# A nanobody against the MazF toxin

The site on Companilactobacillus MazF poses a problem of mixed chemistry. Exposed backbone needs hydrogen-bond partners, hydrophobic side chains need cover, and acidic and basic groups lie close together, so a charge that suits one neighbour may repel the next.

Target sequence: MMNENDLITIYISFDNNPGGKRRPVLVLKDEMNKILSYRITSKYKNKSEKIKRQYYKIADWQEAGCNKPSYIDIGSLANINKEYLGKIKRIGRLSIRDIQGLNQFIKQYNMT

Starting nanobody: EVQLVESGGGLVQAGGSLRLSCVASGITFIGTERAWYRQPPGNERDWVATILRGSTDYADSVKGRFTVSRDNAKNTLYLQMNSLEPEDTATYYCWDRFVEIWGQGTLVTVSS

Modelled complex:
């Protein structure tokens, strides 16, 4: 069972590609058959300014369980059907500072 | 398996119209950036159009002729292509920011 603000990694297999991709995500809601989530990424430097404006920098990324400075991508919100998920691994949880910071970031983004 | 499946390509005369579809399964995209790209024969894959939460953007070469839209109830992304020209000949791919995967593509051939 996963909780709101948990960080997890998921392995997604794709029908039209050999193998799949491991994705770190922020859990917003864990329901019986699906997970509402934002994508997490450490790849920031080579993104456009438009994309960078959608990336919240996790202040306490080590406490949250990340291996390196990481960002929550608020431009990547999806419900993932658990039927299509691979192995799930819980890596941590956002600090209170980051929970508050993300909420403020989303509010500010929606004002622009 | 998570899938993005493009359809609607074919052979069309210059000045004609086509509507491409991209159906997603395994994931329901709520606030995720989605885009169309195309790869002309012997060339690199080029960006065509992007949609995020109702905001759209287009490559200069297709502005006024192409329209991207989405139907959230059908989990489908569309590309309406009007006033087609021979240089629009390409394999068209949908792309999704959350999974960062391409579909198999749908070929559009525009004859003079």
């Amino acid at each position: 069972m996963m909780n709101e603000n948990d960080l997890i990694t998921i392995y997604i297999s794709f029908d039209n590609n050999p193998g799949g991709k491991r994705r770190p995500v922020l859990v917003l809601k864990d329901e019986m058959n699906k997970i509402l989530s934002y994508r997490i990424t450490s790849k920031y430097k080579n993104k456009s300014e438009k994309i960078k404006r959608q990336y919240y920098k996790i202040a306490d990324w080590q406490e949250a369980g990340c291996n390196k400075p990481s960002y929550i991508d608020i431009g990547s919100l999806a419900n993932i059907n658990k039927e299509y998920l691979g192995k799930i691994k819980r890596i941590g949880r956002l600090s209170i500072r980051d929970i508050q910071g993300l909420n403020q970031f989303i509010k500010q983004y929606n004002m622009t | 398996e998570v899938q993005l499946v493009e359809s609607g390509g074919g052979l069309v005369q210059a000045g004609g119209s086509l509507r491409l579809s991209c159906v997603a399964s395994g994931i329901t995209f709520i606030g995720t950036e989605r885009a169309w790209y195309r790869q002309p024969p012997g060339n690199e894959r080029d960006w065509v159009a992007t949609i995020l939460r109702g905001s759209t953007d287009y490559a200069d070469s297709v502005k006024g002729r192409f329209t991207v839209s989405r139907d959230n109830a059908k989990n489908t992304l569309y590309l309406q292509m009007n006033s087609l020209e021979p240089e629009d000949t390409a394999t068209y791919y949908c792309w999704d920011r959350f999974v960062e995967i391409w579909g198999q593509g749908t070929l559009v051939t525009v004859s003079s």

All structures and binding outcomes here are calculated, with none measured. Numbering runs sequentially along each chain, without an antibody scheme. Mutations are always in the nanobody, and each mutant is compared with its parent, the best design up to that point.

## CDR1 and CDR3 around the target's central strands

I27->V + F98->L makes predicted binding much weaker. In the parent, I27 rests on target I80, and F98 lies against target R39, S76, A78 and I80. The mutant cannot be placed reliably, so lost packing from the smaller side chains is only a plausible explanation.

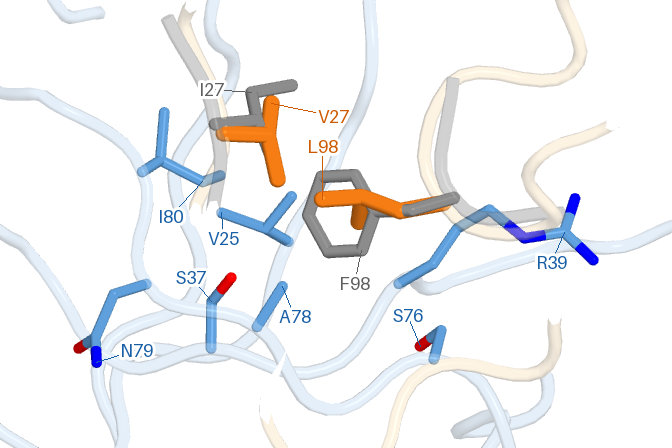
F98->L and I27->V near target R39, A78 and I80, with old side chains gray, new ones orange and target residues blue. Only one of the repeated predictions is pictured each time, with dashes for its possible hydrogen bonds; the text counts only contacts that most of the models share.

With E33->R + R97->S + F98->Y, predicted affinity increases greatly. E33 offered only a backbone hydrogen bond to target G75. R33 keeps it and takes over former jobs of R97: a salt bridge to target D73, a hydrogen bond to Q54 and packing on I51. S97 hydrogen-bonds to target G75 and S76, and the hydroxyl-bearing Y98 bonds to target S37. Moving the positive charge probably helps because R97 sat near target R39, though no mutation is tested alone. This mutant becomes the parent.

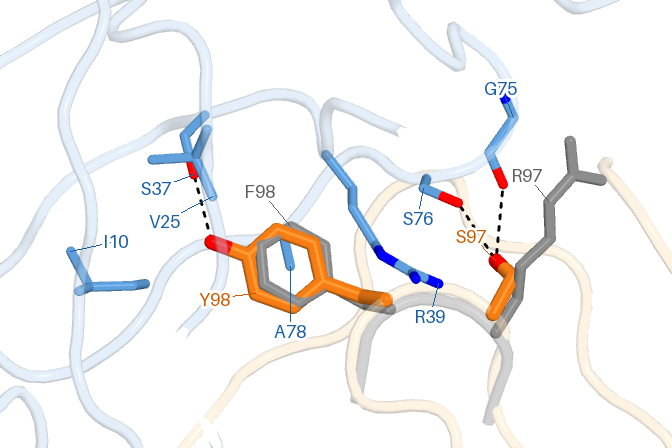
F98->Y and R97->S beside target S37, R39, G75 and S76.

I30->T + S97->R + Y98->F is a far poorer predicted binder. I30 packed on target L77 and N79 and paired with the L77 backbone, whereas T30 only grazes them. R97 reaches target D73 but sits close to the positive R39 and K47, and F98 loses the bond to target S37. Both lost packing and repulsion may contribute.

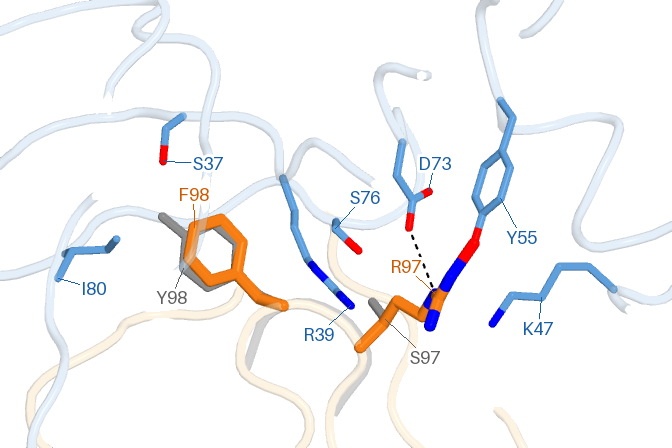
Y98->F and S97->R among target S37, R39, K47 and D73.

Predicted binding is improved by G31->N + R34->Q, and both are carried forward. N31 makes the same backbone bonds to target S76 and L77 as glycine did, and neither residue at 34 holds a steady target contact. Nearby, I30 shifts from target N79 to A78, but the contacts do not clearly explain the gain.

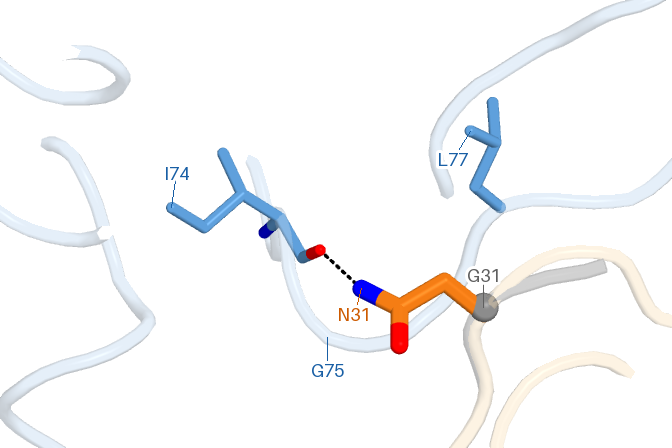
G31->N beside target I74, G75 and L77.

For F29->L + R33->E, predicted affinity decreases sharply. Position 29 hardly meets the target either way. E33 loses the arginine's bonds to target D73, Q54 and G75, and N31 loses its backbone pairing. An acid is a poor partner for D73, which likely accounts for part of the loss.

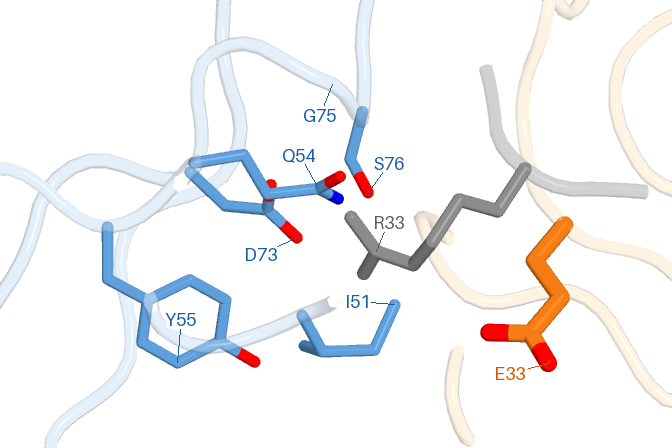
R33->E near target I51, Q54, D73 and G75.

G26->P + F29->L + Y98->Q gives much weaker predicted binding, with no trustworthy model of the complex. G26 paired with the backbone of target N81, and proline restricts the backbone and lacks an amide hydrogen. Glutamine removes the ring that covered target R39, S76 and A78. Any of the mutations could be responsible.

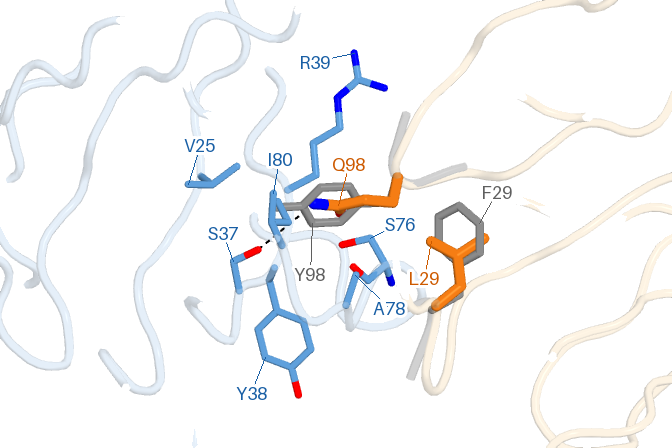
Y98->Q and F29->L, with target S37, R39, S76 and A78.

## CDR2 and the patch around target F14

R53->G + V99->L is a better predicted binder and becomes the parent. V99 packed on target F14, while the longer leucine also reaches I12 and keeps the backbone bond to target R23. G53 gives up a hydrogen bond to target N110. Fuller hydrophobic coverage is a reasonable explanation, although the glycine may also contribute.

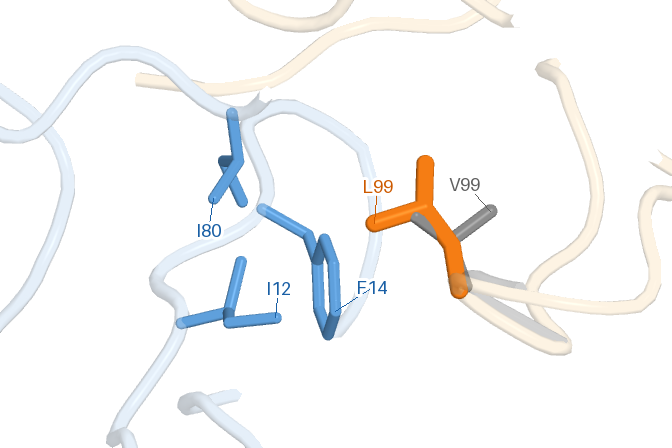
V99->L with target I12, F14 and I80.

Predicted binding is reduced with L99->A + I101->M. Alanine keeps the backbone bond to target R23 but no longer packs on I12 or F14. Methionine covers F14 as isoleucine did, so the gap at 99 is the likelier cause.

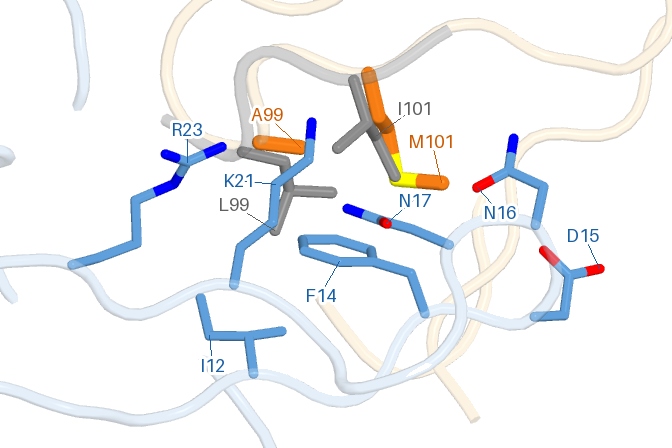
L99->A and I101->M near target I12, F14 and R23.

## CDR1 along target G75 to N79

F29->I + I30->Y lowers predicted affinity by a wide margin. Y30 keeps the isoleucine's contacts with target L77 and A78 and adds L36 and N79, while position 29 stays at the fringe. However, T32 loses its bond to target L77, Y98 leaves target V25 and L99 leaves target I12. Added contact in one place may be disturbing the fit elsewhere.

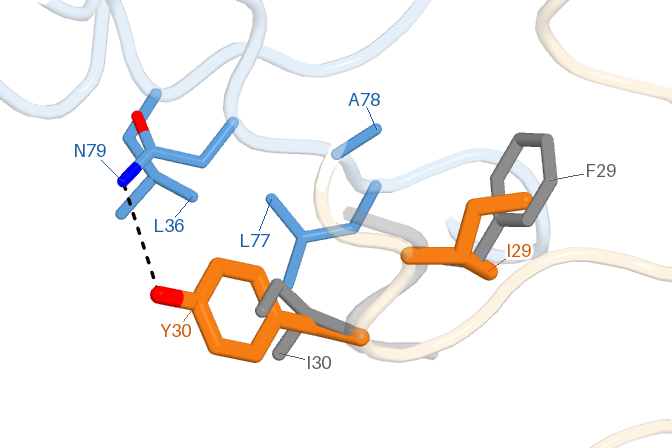
I30->Y and F29->I against target L36, L77, A78 and N79.

After N31->G + T32->H, predicted binding is much weaker. G31 drops the backbone bond to target S76. H32 keeps the threonine's bond to target L77 and extends its packing from S76 to L77 and A78, but Y98 and L99 again lose hydrophobic contacts. The ring may be too bulky here, and the glycine may loosen the loop.

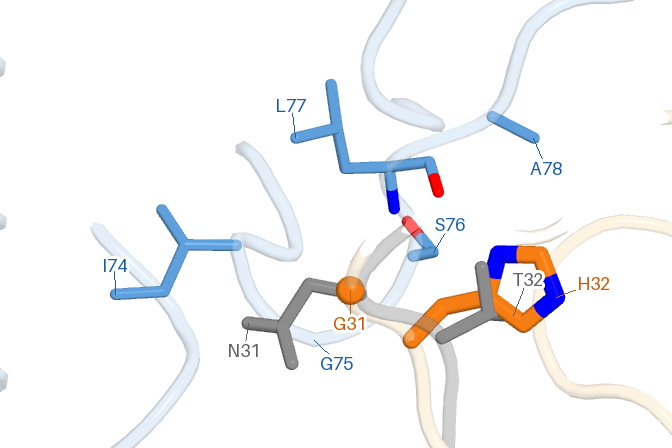
T32->H and N31->G along target G75, S76, L77 and A78.

## CDR3 and its flanking contacts

T56->L + L99->F + I101->Y is a poorer predicted binder. Position 56 loses a faint contact with target K50. F99 adds target I80 to the leucine's I12 and F14, and Y101 stays on F14, but Y98 comes away from target V25 and R39. The new rings may crowd their neighbour.

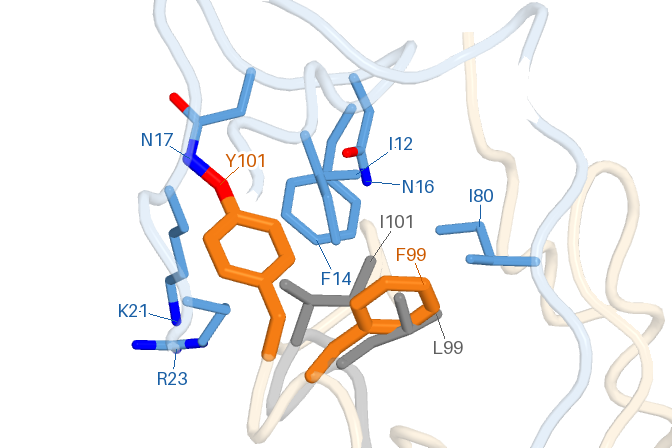
L99->F and I101->Y around target I12, F14 and I80.

Predicted affinity decreases greatly with I30->D + S97->N. D30 keeps contact with target L77 but loses A78, and it puts a charge against a hydrophobic surface. N97 keeps the serine's bond to target G75 and adds R39 and D73, while R33 loses its salt bridge to D73. Asparagine may be competing with arginine for that acid.

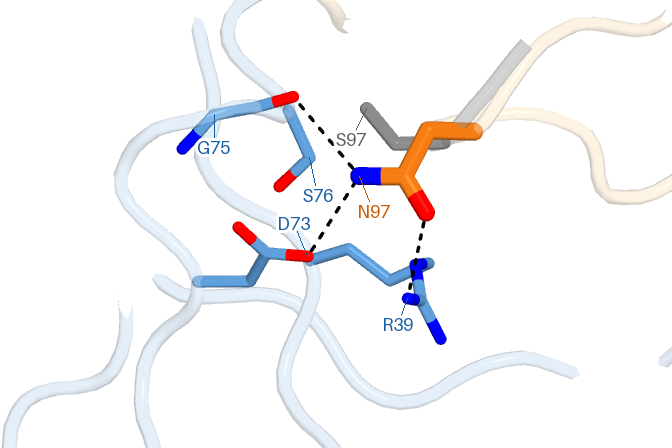
S97->N among target R39, D73, G75 and S76.

G26->A + Y98->F leaves predicted binding essentially unchanged, and the parent is kept. A26 retains the backbone bond to target N81 and adds packing on Y84. F98 loses the bond to target S37 but still covers V25, R39 and A78, and reaches I10. The hydroxyl appears dispensable, unless the alanine offsets its loss.

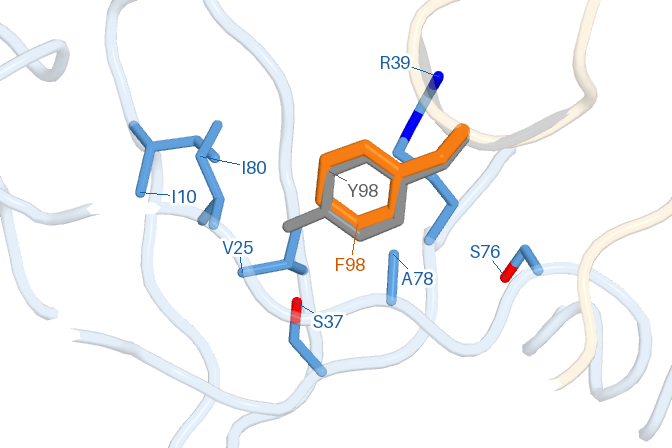
Y98->F with target I10, V25, S37, R39 and A78.

With I27->V + E100->P, predicted binding is greatly reduced. V27 keeps target I80 but loses A78. Proline removes the glutamate's salt bridge to target R39, Y98 also lets go of R39, and R33 now lies near that like charge. Leaving R39 without an acidic partner is probably part of the cost.

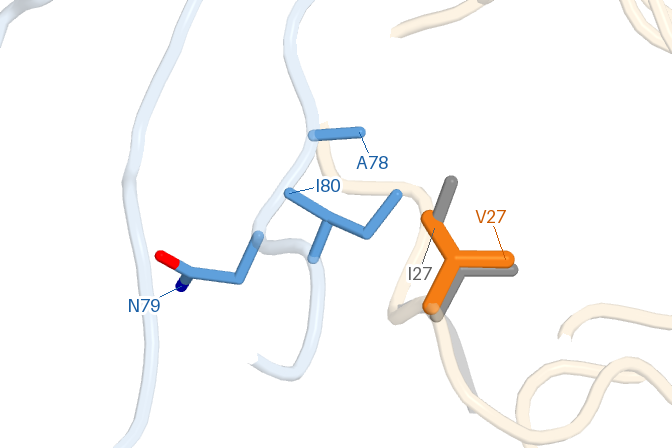
I27->V beside target A78, N79 and I80.

## Side chains along the paired backbones

I30->V + T32->Y makes a much poorer predicted binder. Valine preserves the isoleucine's contacts with target L77 and A78. Y32 merely brushes the target, losing the packing on S76 and the bond to L77. This points toward position 32, where a ring seems to fit less well than threonine.

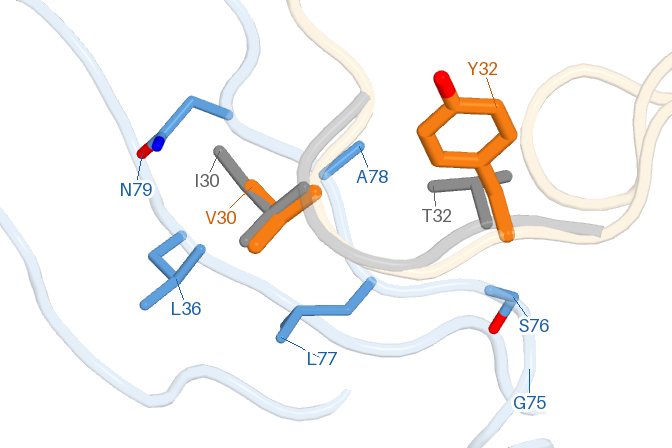
I30->V and T32->Y along target G75, S76, L77 and A78.

Predicted binding is far weaker for G26->L + T32->F. L26 keeps the backbone bond to target N81 and adds packing on I12, I80, Y84 and L85. F32 packs on target S76 and A78 but loses the bond to L77. The nanobody shifts, and its V2 detaches from target I12 and S13, suggesting that the extra bulk displaces existing contacts.

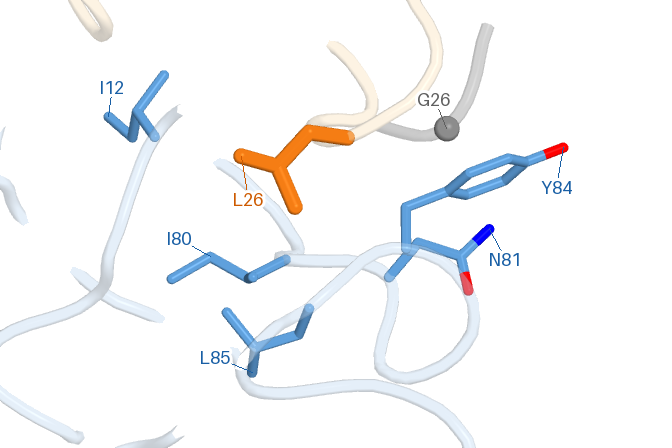
G26->L among target I12, I80, N81, Y84 and L85.

F29->L + Y98->F decreases predicted affinity substantially. F98 loses target S37 but still covers V25, R39 and A78, and L29 is as peripheral as F29. Even so, G26 and T32 lose their bonds to target N81 and L77. Since Y98->F was tolerated alongside G26->A, suspicion falls on L29: the phenylalanine may support the shape of CDR1.

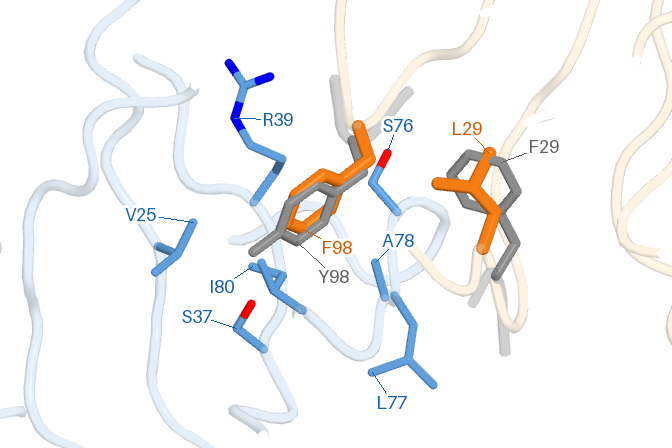
Y98->F and F29->L near target S37, R39, L77 and A78.

T28->F + T56->Y + S97->L leads to greatly reduced predicted binding. F28 simply retains the backbone bond to target N79, and Y56 loses the light touch on target K50. L97 trades the serine's bond to target G75 for packing on R39, while T32 loses hold of target S76 and L77. Leucine may be too large and nonpolar for this spot.

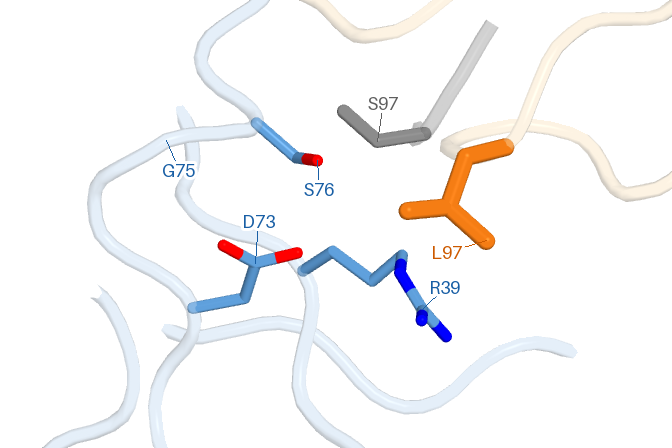
S97->L among target R39, D73, G75 and S76.

## What the target wants

The best design carries G31->N + E33->R + R34->Q + R53->G + R97->S + F98->Y + V99->L. Its predicted binding is much stronger than that of the starting nanobody, and its interface is modelled with confidence.

Final nanobody: EVQLVESGGGLVQAGGSLRLSCVASGITFINTRQAWYRQPPGNERDWVATILGGSTDYADSVKGRFTVSRDNAKNTLYLQMNSLEPEDTATYYCWDSYLEIWGQGTLVTVSS

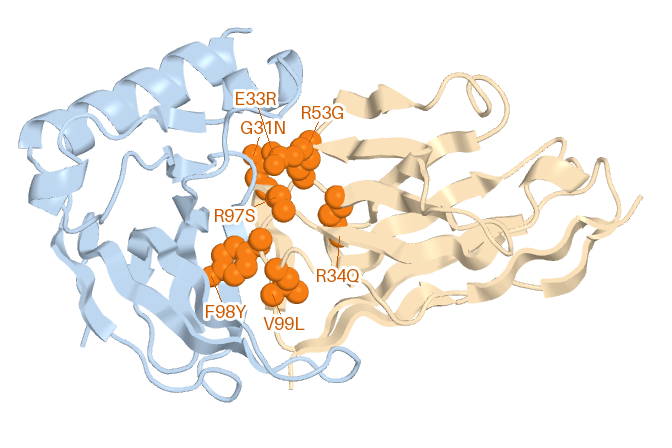
The final complex, with the target pale blue, the nanobody pale orange and side chains that differ from the start as orange spheres.

The predictions favor a CDR1 whose backbone pairs with the target from G75 to N81, while nanobody V2 pairs with target S13. Along that loop they favor glycine or alanine at 26, isoleucine at 27 and 30, asparagine at 31 and the compact T32. F29 seems worth keeping despite its slight contact, since every mutant replacing it is predicted to bind far more weakly.

The preferred charge pattern is R33 facing target D73 and E100 facing target R39, with a small polar serine at 97. Position 98 favors tyrosine or phenylalanine over target V25, R39 and A78, and position 99 favors leucine across target I12 and F14.

The predictions argue against rings at 32, an acid at 30 or 33, larger residues at 97 and proline at 26 or 100. Because mutations come in groups, these preferences are inferences. Across the mutants, extra contacts often accompany weaker predicted binding when they come at the expense of backbone pairing or neighbouring packing.